# Editing a nanobody against a DUF2185 domain-containing protein

The target was a DUF2185 domain-containing protein from an unclassified Dechloromonas.

Target sequence: MTWLFDQAPNCATFVTRGVIESNNPILFVSHDEDDHGWQFHGTLDAQADDARIVCLSHVLEIDPTMRDLADLPHGWVAWRQDENSPWQRELAPPEAYET

Starting nanobody, numbered sequentially along its chain: EVQLLESGGGLVQAGDSLRLSCAASGRPVSEYNIGWFRQAPGKEREFVAAITSIGGFTYYADSVKGRFTISRDNAKNTVYLQMNSLKPEDTAIYYCAANRTYKLFELYSPENYDYWGQGTQVTVSS

Co-folded model of the target and the binder:
């Protein structure tokens, strides 16, 4: 199988605990502009200490469909309402946005 | 930029319910992640709940999970915190706050919020 991500399989990612421990589906993904890293968020019983650090390859072992997001550009997010819904992709909001 | 105004606080008895409102002006509330924080006398401000701009995901502190519900009404430009089964330990000044981060793990810490309301007092007597 070809590795499709521009980060290495051992790249550290942030994942909500429910994805790792409770088989929660991944519903929100970011490909961060600042460090080019990845975050994967599950369903919404998340608590303040729910962040876990795992390798990107482990995320693909948990949910192989994440390969469909390998082309998500830096500074973009993808989200869906449930695991059976299509992904909605959008540019992350600018942090300095003001009016 | 965005301005936030909390309302709905008051004095209630243990076991009662109360709904707080965070009314936004200047910008649509849907452009922001909105968090609720609370501060009891002599304590640091602590995370209560948040609702995200993108996707409308909701997050809760362990101490309120199952009792409090955060929601957003874009037509009224307002975020609500429904507080059920109130306890004396819930007594605090409650603040709503806004940021635009897409890094959702940043939502739990008050230093990551750019805009704050003035706060509303909630007092729960036994």
């Amino acid at each position: 199988m070809t590795w499709l991500f521009d980060q290495a399989p051992n790249c550290a990612t942030f994942v909500t605990r429910g994805v790792i421990e409770s088989n929660n589906p991944i519903l929100f993904v970011s490909h961060d502009e600042d460090d080019h890293g990845w975050q994967f968020h599950g369903t919404l019983d998340a608590q303040a200490d729910d962040a876990r650090i795992v390798c990107l390859s482990h995320v693909l072992e948990i949910d192989p469909t994440m390969r469909d997001l390998a082309d998500l550009p830096h500074g973009w997010v993808a989200w869906r309402q449930d695991e059976n819904s299509p992904w909605q992709r959008e540019l992350a909001p600018p942090e300095a946005y003001e009016t | 930029e965005v301005q936030l105004l909390e309302s709905g606080g008051g004095l209630v008895q243990a076991g009662d319910s109360l709904r707080l409102s965070c009314a936004a002006s200047g910008r649509p509330v849907s452009e922001y992640n909105i968090g609720w924080f609370r501060q009891a006398p002599g304590k640091e401000r602590e995370f209560v709940a948040a609702i995200t701009s993108i996707g409308g995901f909701t997050y809760y502190a362990d101490s309120v999970k199952g009792r409090f519900t955060i929601s957003r009404d874009n037509a009224k430009n307002t975020v609500y915190l429904q507080m059920n089964s109130l306890k004396p330990e819930d007594t605090a000044i409650y603040y709503c706050a806004a940021n635009r981060t897409y890094k959702l793990f940043e939502l739990y810490s008050p230093e990551n919020y750019d805009y704050w309301g003035q706060g509303t007092q909630v007092t729960v007597s036994s």

Every structure here was computed, and every statement about binding rests on a prediction rather than a measurement.

## CDR1

The first design made the edit Glu31Asp in the nanobody's CDR1, and predicted binding was essentially unchanged. Neither side chain held a steady contact with the target, so shortening the acid had little to disturb. The starting sequence remained the working design.

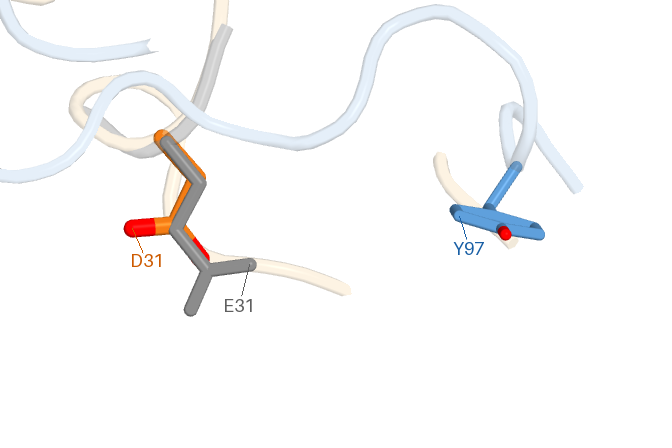
Glu31Asp near target Tyr97, with the old side chain in gray, the new one in orange and target residues in blue. Here and below, any dashes link polar atoms that lie close in one sampled model; some don't hold up in repeat predictions, and the text doesn't count them.

## CDR3 and the patch around target His41

With Phe105Asp in CDR3, predicted affinity fell. The phenylalanine had rested against target Phe14, Thr16, His41 and Ala51, a patch on the target's strands that offers both rings and small nonpolar surfaces. The aspartate variant could not be placed reliably, but a short, charged side chain is a plausible mismatch for such a spot.

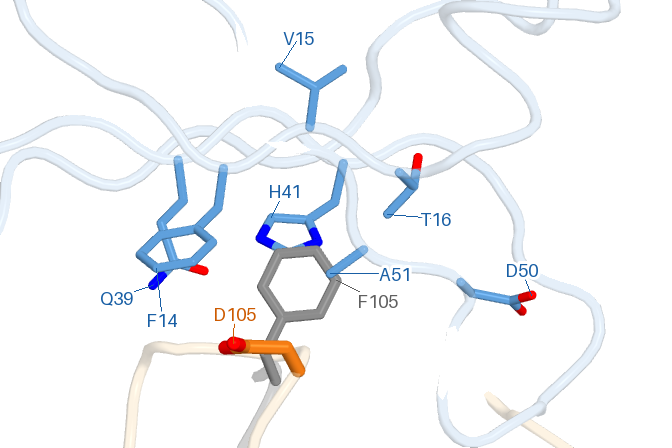
Phe105Asp, shown with target Phe14, Thr16, His41 and Ala51.

Phe105Asn also reduced predicted binding, and again the modelled complex was too uncertain to read. Asparagine is about the size of aspartate but neutral, so charge alone was unlikely to be the problem. Both lack the broad face of a ring.

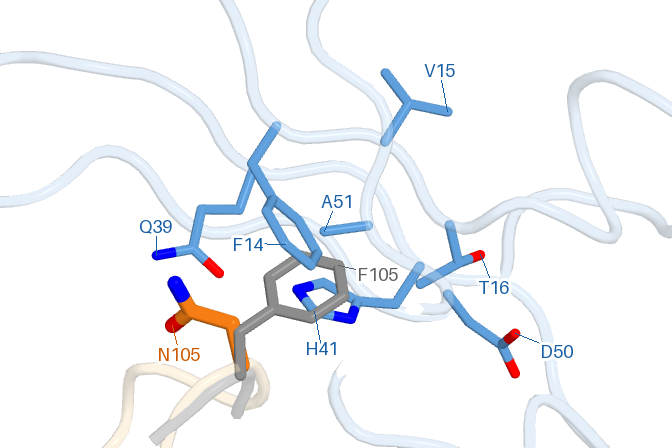
Phe105Asn beside target Phe14, Thr16, Gln39 and His41.

Computed binding went down with Phe105Leu too. No dependable arrangement emerged, but leucine is hydrophobic, which suggests that the patch needed the size or flat shape of phenylalanine as well as its nonpolar character. The working design kept Phe105.

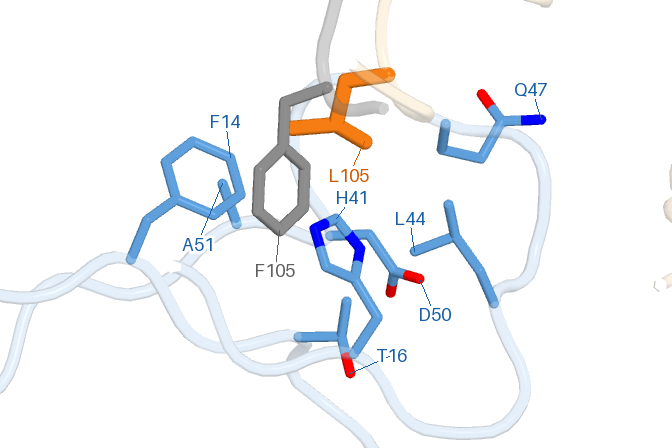
Phe105Leu with target Phe14, Thr16, His41 and Ala51 around it.

## Along CDR3 and out to the neighboring loops

The next design combined Tyr102Asn, Tyr108Lys and Tyr115Trp, all in CDR3, and predicted binding stayed about the same. Tyr102 had touched target Ser30, Asp32, Val77 and Ala92 and hydrogen-bonded to the backbone of target Glu33. Asparagine replaced these with hydrogen bonds to Ser30 and Asp32. Position 108 shifted from target Gln47 and Ala48 to Ala46 and Gln47, while position 115 had no steady contact either way.

Elsewhere, the binder's Lys103 gained a salt bridge to target Asp32, and its framework residue Asp62 let go of target Gln47. Gains and losses may have cancelled, and the edits were not kept.

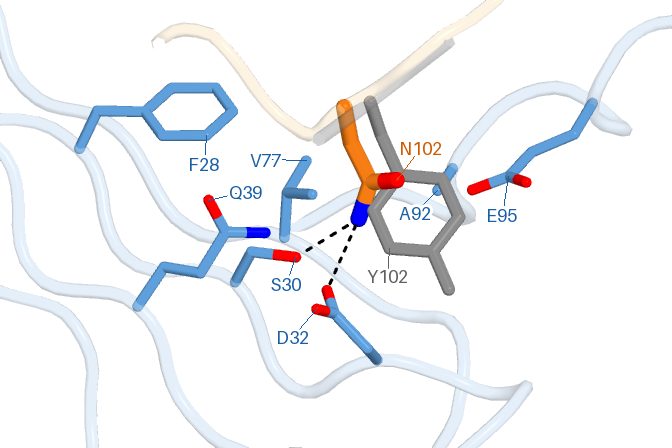
Tyr102Asn among target Ser30, Asp32, Val77 and Ala92.

Tyr115Asn alone left predicted binding much as it was. This CDR3 position made no lasting contact as tyrosine or asparagine, which probably explains why it could lose its ring. The working design stayed the same.

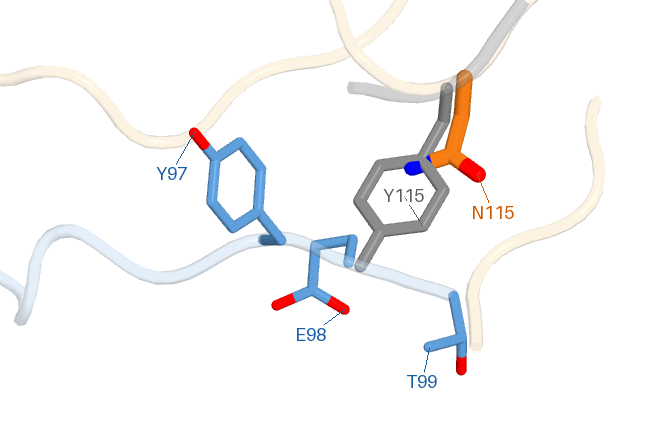
Tyr115Asn near target Tyr97, Glu98 and Thr99.

Predicted affinity rose when Thr52Val in CDR2 was joined by Arg100Leu and Asp114Asn in CDR3. Positions 52 and 114 had no steady target contact before or after. Arg100 had only grazed target Pro93 and Pro94, and leucine just brushed Pro93. Nearby, the binder's Lys103 settled against target Asp32. These small shifts did not really explain the gain, and no single edit could be credited. All three entered the working design.

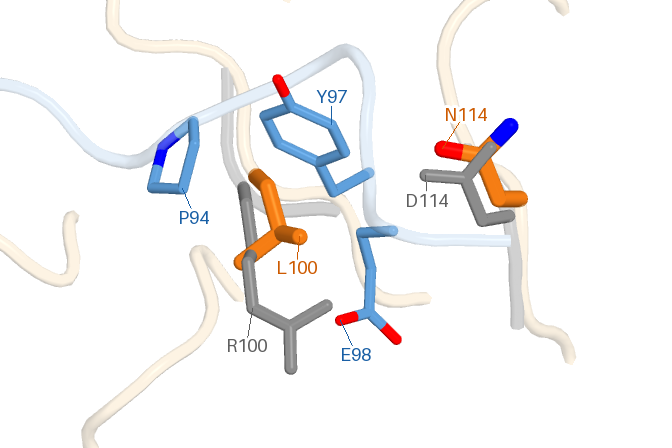
Arg100Leu and Asp114Asn, shown with target Pro94, Tyr97 and Glu98.

Next came Arg27Ile in CDR1 with Leu100His and Tyr102Met in CDR3, and computed binding went up. Where leucine had hardly reached the target, His100 lay against Pro93 and against Glu95 and Ala96 in the short helix that follows. A compact ring with polar atoms seems well matched to this partly nonpolar, partly acidic surface.

Met102 kept the tyrosine's nonpolar contacts with target Val77 and Ala92 but gave up those with Ser30, Asp32 and Glu33. Position 27 had no steady contact in either form, and the binder's Tyr108 gained a hydrogen bond to the backbone of target Ala46. The three edits were carried forward together, their individual shares unresolved.

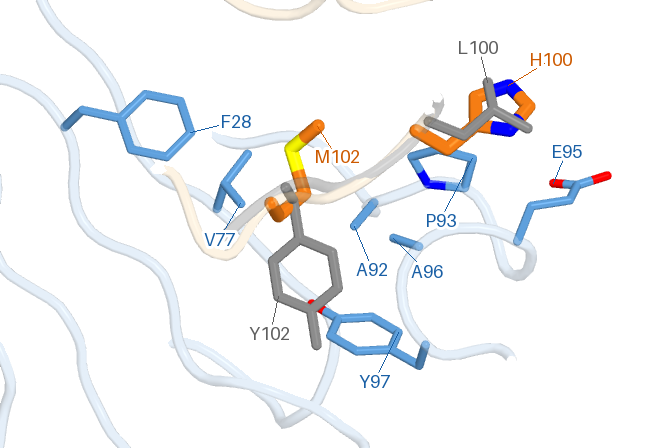
Tyr102Met and Leu100His beside target Val77, Ala92, Pro93, Glu95 and Ala96.

## Where CDR2 and CDR3 meet the target's strands

A design with Phe57Leu in CDR2, plus Thr101Ile and Phe105Val in CDR3, lowered predicted affinity sharply. Phe57 had spanned target Leu27, Phe28, Leu44 and Trp79, whereas leucine reached only Leu27 and Phe28. Val105 held on to target Ala51 but lost Phe14, Thr16 and His41. Position 101 lost its faint touch on target Ala96. Shrinking two aromatic residues probably left nonpolar surface uncovered, although the blame could not be divided. The design was dropped.

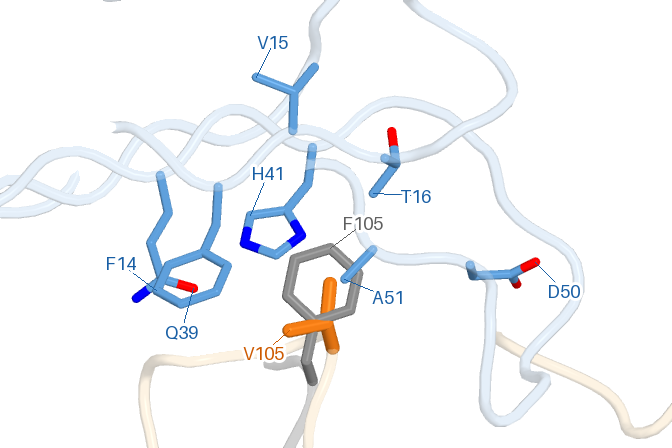
Phe105Val with target Phe14, Thr16, His41 and Ala51.

Gly55His and Phe57Leu in CDR2, together with Tyr108Trp in CDR3, greatly reduced predicted binding. His55 leaned on target Trp79, which glycine had scarcely reached, while Leu57 kept target Phe28 and Leu44 but lost Leu27 and Trp79. Trp108 covered target Ala46, Gln47 and Ala48 without the tyrosine's hydrogen bonds to the backbone there.

The rest of CDR3 shifted too, gaining backbone hydrogen bonds to target Gln39 while His100 left target Pro93 and Met102 left target Val77. Phe57Leu was common to this design and the previous one, making it a suspect, but it was never tried alone. None of the edits was kept.

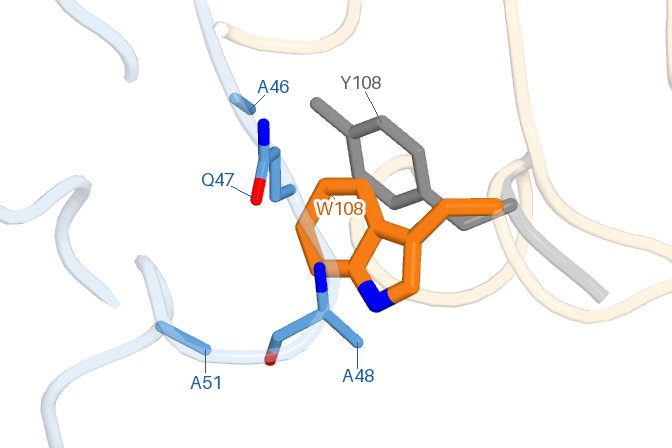
Tyr108Trp against target Ala46, Gln47, Ala48 and Ala51.

## The target's acidic residues and its C-terminal stretch

Ile27Arg restored the original CDR1 residue, and predicted affinity increased. Isoleucine had made no steady contact, but arginine now formed a salt bridge with target Glu95, a likely source of the gain even though the binder's Tyr108 lost its hydrogen bond to target Ala46. Arg27 had not made this bridge in the starting design, so its value seemed to depend on the surrounding edits. The result also suggested that the earlier three-edit gain came from position 100, position 102 or both. Arg27 joined the working design.

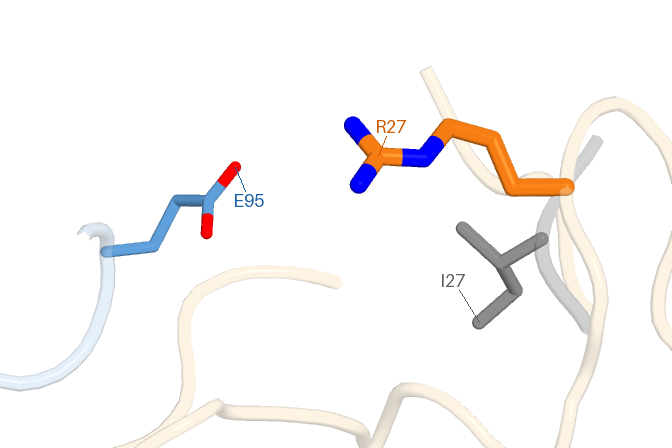
Ile27Arg and target Glu95.

Computed binding went down steeply with Met102Phe, Lys103Ile and Tyr108Glu in CDR3. The variant could not be positioned with confidence, so only the former contacts offered clues. Lys103 had formed salt bridges with target Asp32 and Asp34, which isoleucine cannot do. Tyr108 had lain along target Ala46 and Gln47, and Met102 against target Val77 and Ala92. Removing a positive charge and adding a negative one plausibly suited this acidic target poorly, but the edits were not separated, and all were discarded.

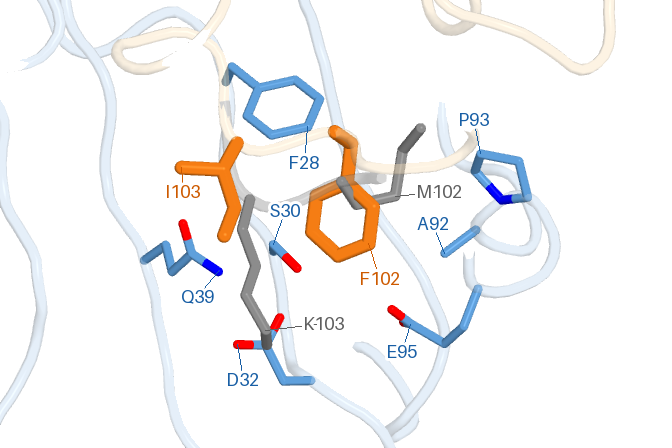
Met102Phe and Lys103Ile near target Ser30, Asp32, Gln39 and Ala92.

Ser53Trp in CDR2, combined with Thr101Asn and Met102Tyr in CDR3, brought a large fall in predicted affinity. Serine had no steady target contact, while tryptophan pressed against target Ala92 and Pro93. Tyr102 touched target Ala92 and Ala96 but lacked the methionine's contact with Val77, and Asn101 lost the threonine's light touch on Ala96. The working design was left alone.

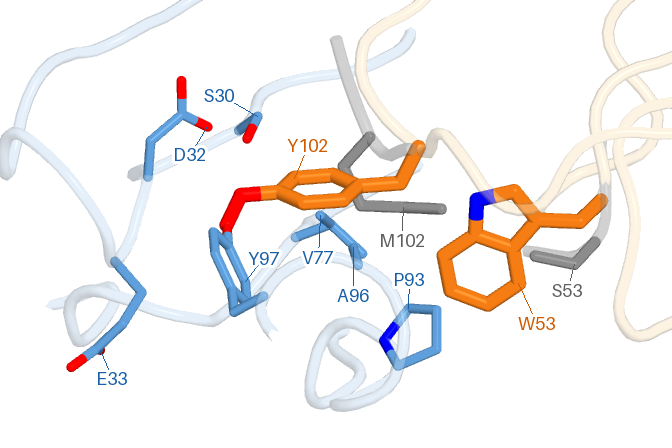
Met102Tyr and Ser53Trp, shown with target Val77, Pro93, Ala96 and Tyr97.

On its own, Ser53Trp also reduced predicted binding greatly, so this edit was enough for a large loss. The tryptophan again met target Ala92 and Pro93. The binder's His100 lost Pro93, and Met102 picked up target Ala96 and Tyr97. The bulky ring apparently intruded on surface that CDR3 already used, a reminder that a new contact can come at a neighbor's expense. Ser53 stayed.

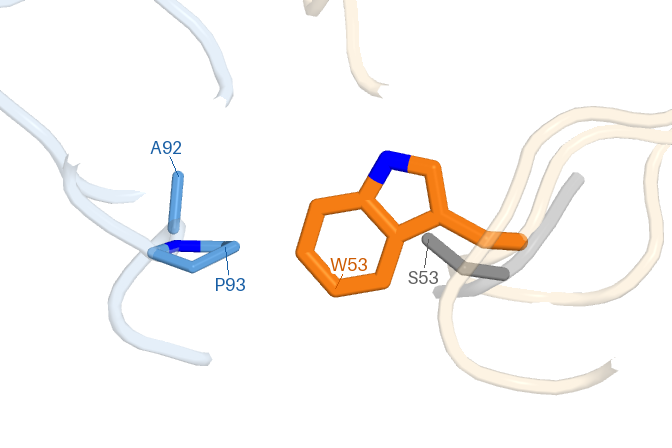
Ser53Trp next to target Ala92 and Pro93.

## The CDR3 contacts and their supporting loops

Predicted affinity decreased with Phe105Trp. In the working design, Phe105 touched target Thr16, His41, Ala46 and Ala51. Tryptophan kept His41 and Ala51 but exchanged the others for Phe14 and Gln39, and the binder's Lys103 lost its salt bridge to target Asp32. With smaller residues and now a larger one all faring worse, the patch appeared to fit phenylalanine closely, and it was retained.

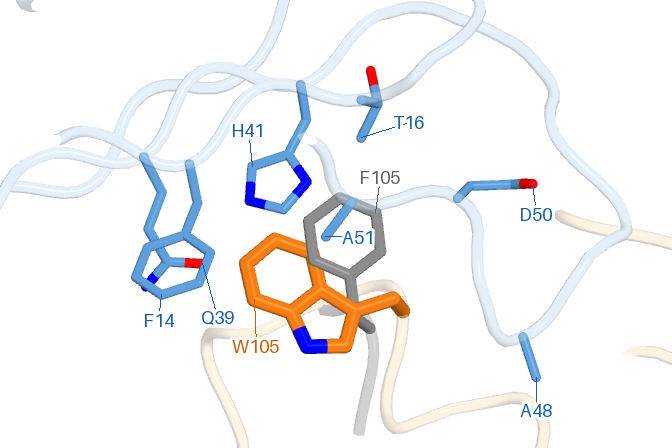
Phe105Trp among target Phe14, Thr16, Gln39, His41 and Ala51.

Val29Ala in CDR1, with His100Arg and Met102Tyr in CDR3, sent computed binding far down. Position 29 had no steady target contact in either form. Arg100 reached only target Ala96, losing the histidine's Pro93 and Glu95. Tyr102 recovered its original contacts, including the hydrogen bond to target Glu33, but the binder's Lys103 lost its bridge to target Asp32 and its contact with Gln39. The tyrosine may have competed with the lysine for Asp32, and shrinking Val29 may have loosened CDR1. The design was set aside.

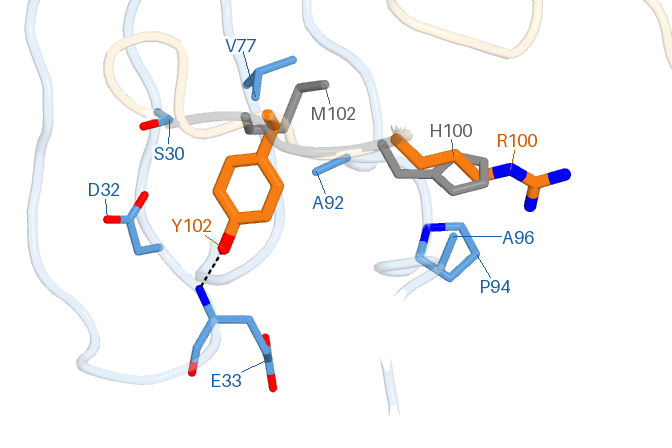
Met102Tyr and His100Arg with target Ser30, Asp32, Glu33, Val77, Ala92 and Ala96.

With His100Arg alone, predicted binding was reduced, though less severely. Arginine touched target Pro93 and formed a salt bridge with Glu95, but lost Ala96, while the binder's Lys103 gained a bridge to target Asp35. The extra charge pairs did not translate into a gain. Histidine's compact fit may have mattered more, particularly as the binder's Arg27 already paired with Glu95. His100 was kept.

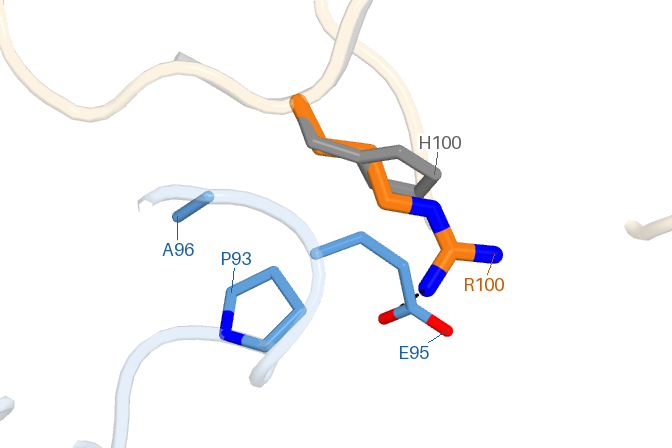
His100Arg beside target Pro93, Glu95 and Ala96.

Leu104Val in CDR3 caused a steep drop in predicted affinity. Leucine had bridged target Phe28 and His41, and the shorter valine reached only His41. Next door, the binder's Phe105 lost His41, and new contacts from Met102 and Tyr108 did not compensate. Leucine's extra reach probably both covered Phe28 and helped seat the neighboring ring, and it stayed in the working design.

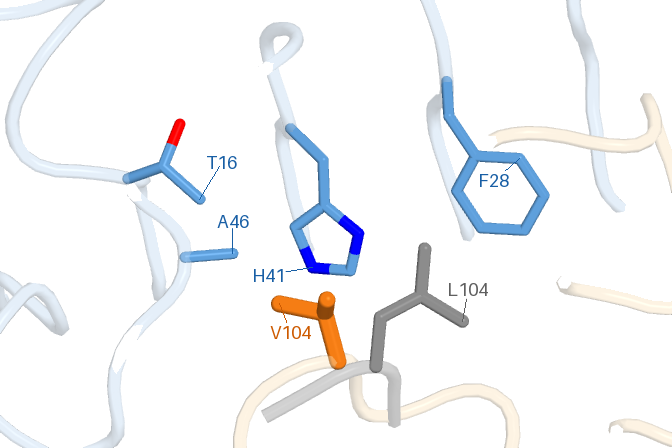
Leu104Val with target Thr16, Phe28, His41 and Ala46.

Ile54Gly in CDR2, alongside Thr101Ser and Phe105Leu in CDR3, reduced predicted binding by a wide margin. The model gave no trustworthy placement. Ile54 had nestled among target Phe28, Val77, Trp79 and Glu90, and glycine has no side chain to fill that space. Phe105Leu had already been unfavorable alone in the starting design, while Thr101 had only skimmed target Ala96. Weakening two hydrophobic anchors at once is the likely explanation, and the edits were dropped.

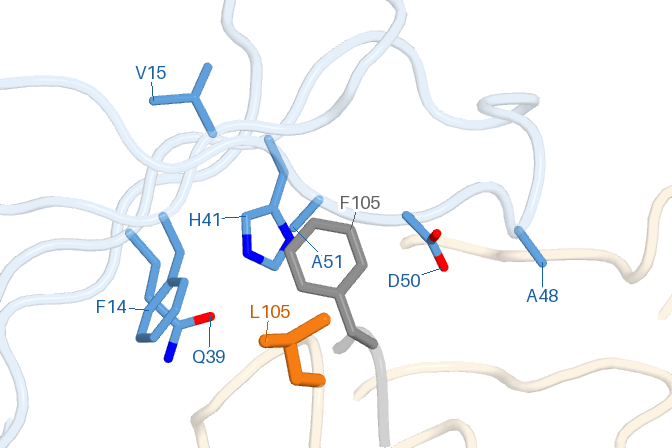
Phe105Leu near target Phe14, Gln39, His41 and Ala51.

## The whole interface

The best design overall was the one produced by Ile27Arg. It differed from the start by Thr52Val, Arg100His, Tyr102Met and Asp114Asn. Its predicted affinity was far higher than the starting nanobody's, although confidence in the modelled interface was only moderate.

Final sequence: EVQLLESGGGLVQAGDSLRLSCAASGRPVSEYNIGWFRQAPGKEREFVAAIVSIGGFTYYADSVKGRFTISRDNAKNTVYLQMNSLKPEDTAIYYCAANHTMKLFELYSPENYNYWGQGTQVTVSS

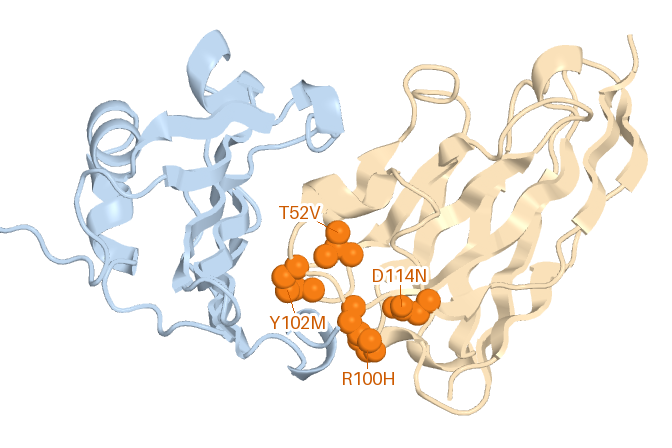
The final complex, with the target in pale blue, the binder in pale orange and the side chains that differ from the start as orange spheres.

The predictions favored a hydrophobic core of well-matched side chains over the target's strands. The clearest preferences were the binder's Phe105 on the patch around target His41 and Leu104 reaching target Phe28. In CDR2, Ile54 and Phe57 covered the surface around target Phe28 and Trp79, and both looked worth keeping, though they were only changed alongside other edits.

Around that core, the predictions favored a compact histidine at binder position 100, against target Pro93, Glu95 and Ala96, and arginine at position 27 to pair with Glu95. With less direct evidence, they supported a flexible nonpolar methionine at 102 against target Val77 and Ala92, and a positive lysine at 103 for target Asp32 and Asp34. Tyr108 lay along the target loop at Ala46 and Gln47, while binder positions 31 and 115 tolerated the changes tried.

The edits to avoid, by these predictions, were a bulky residue at binder position 53, a shorter one at 104, arginine in place of His100, and every replacement tried for Phe105. Added contacts and salt bridges were no guarantee of better computed binding, especially when they came at the cost of existing ones.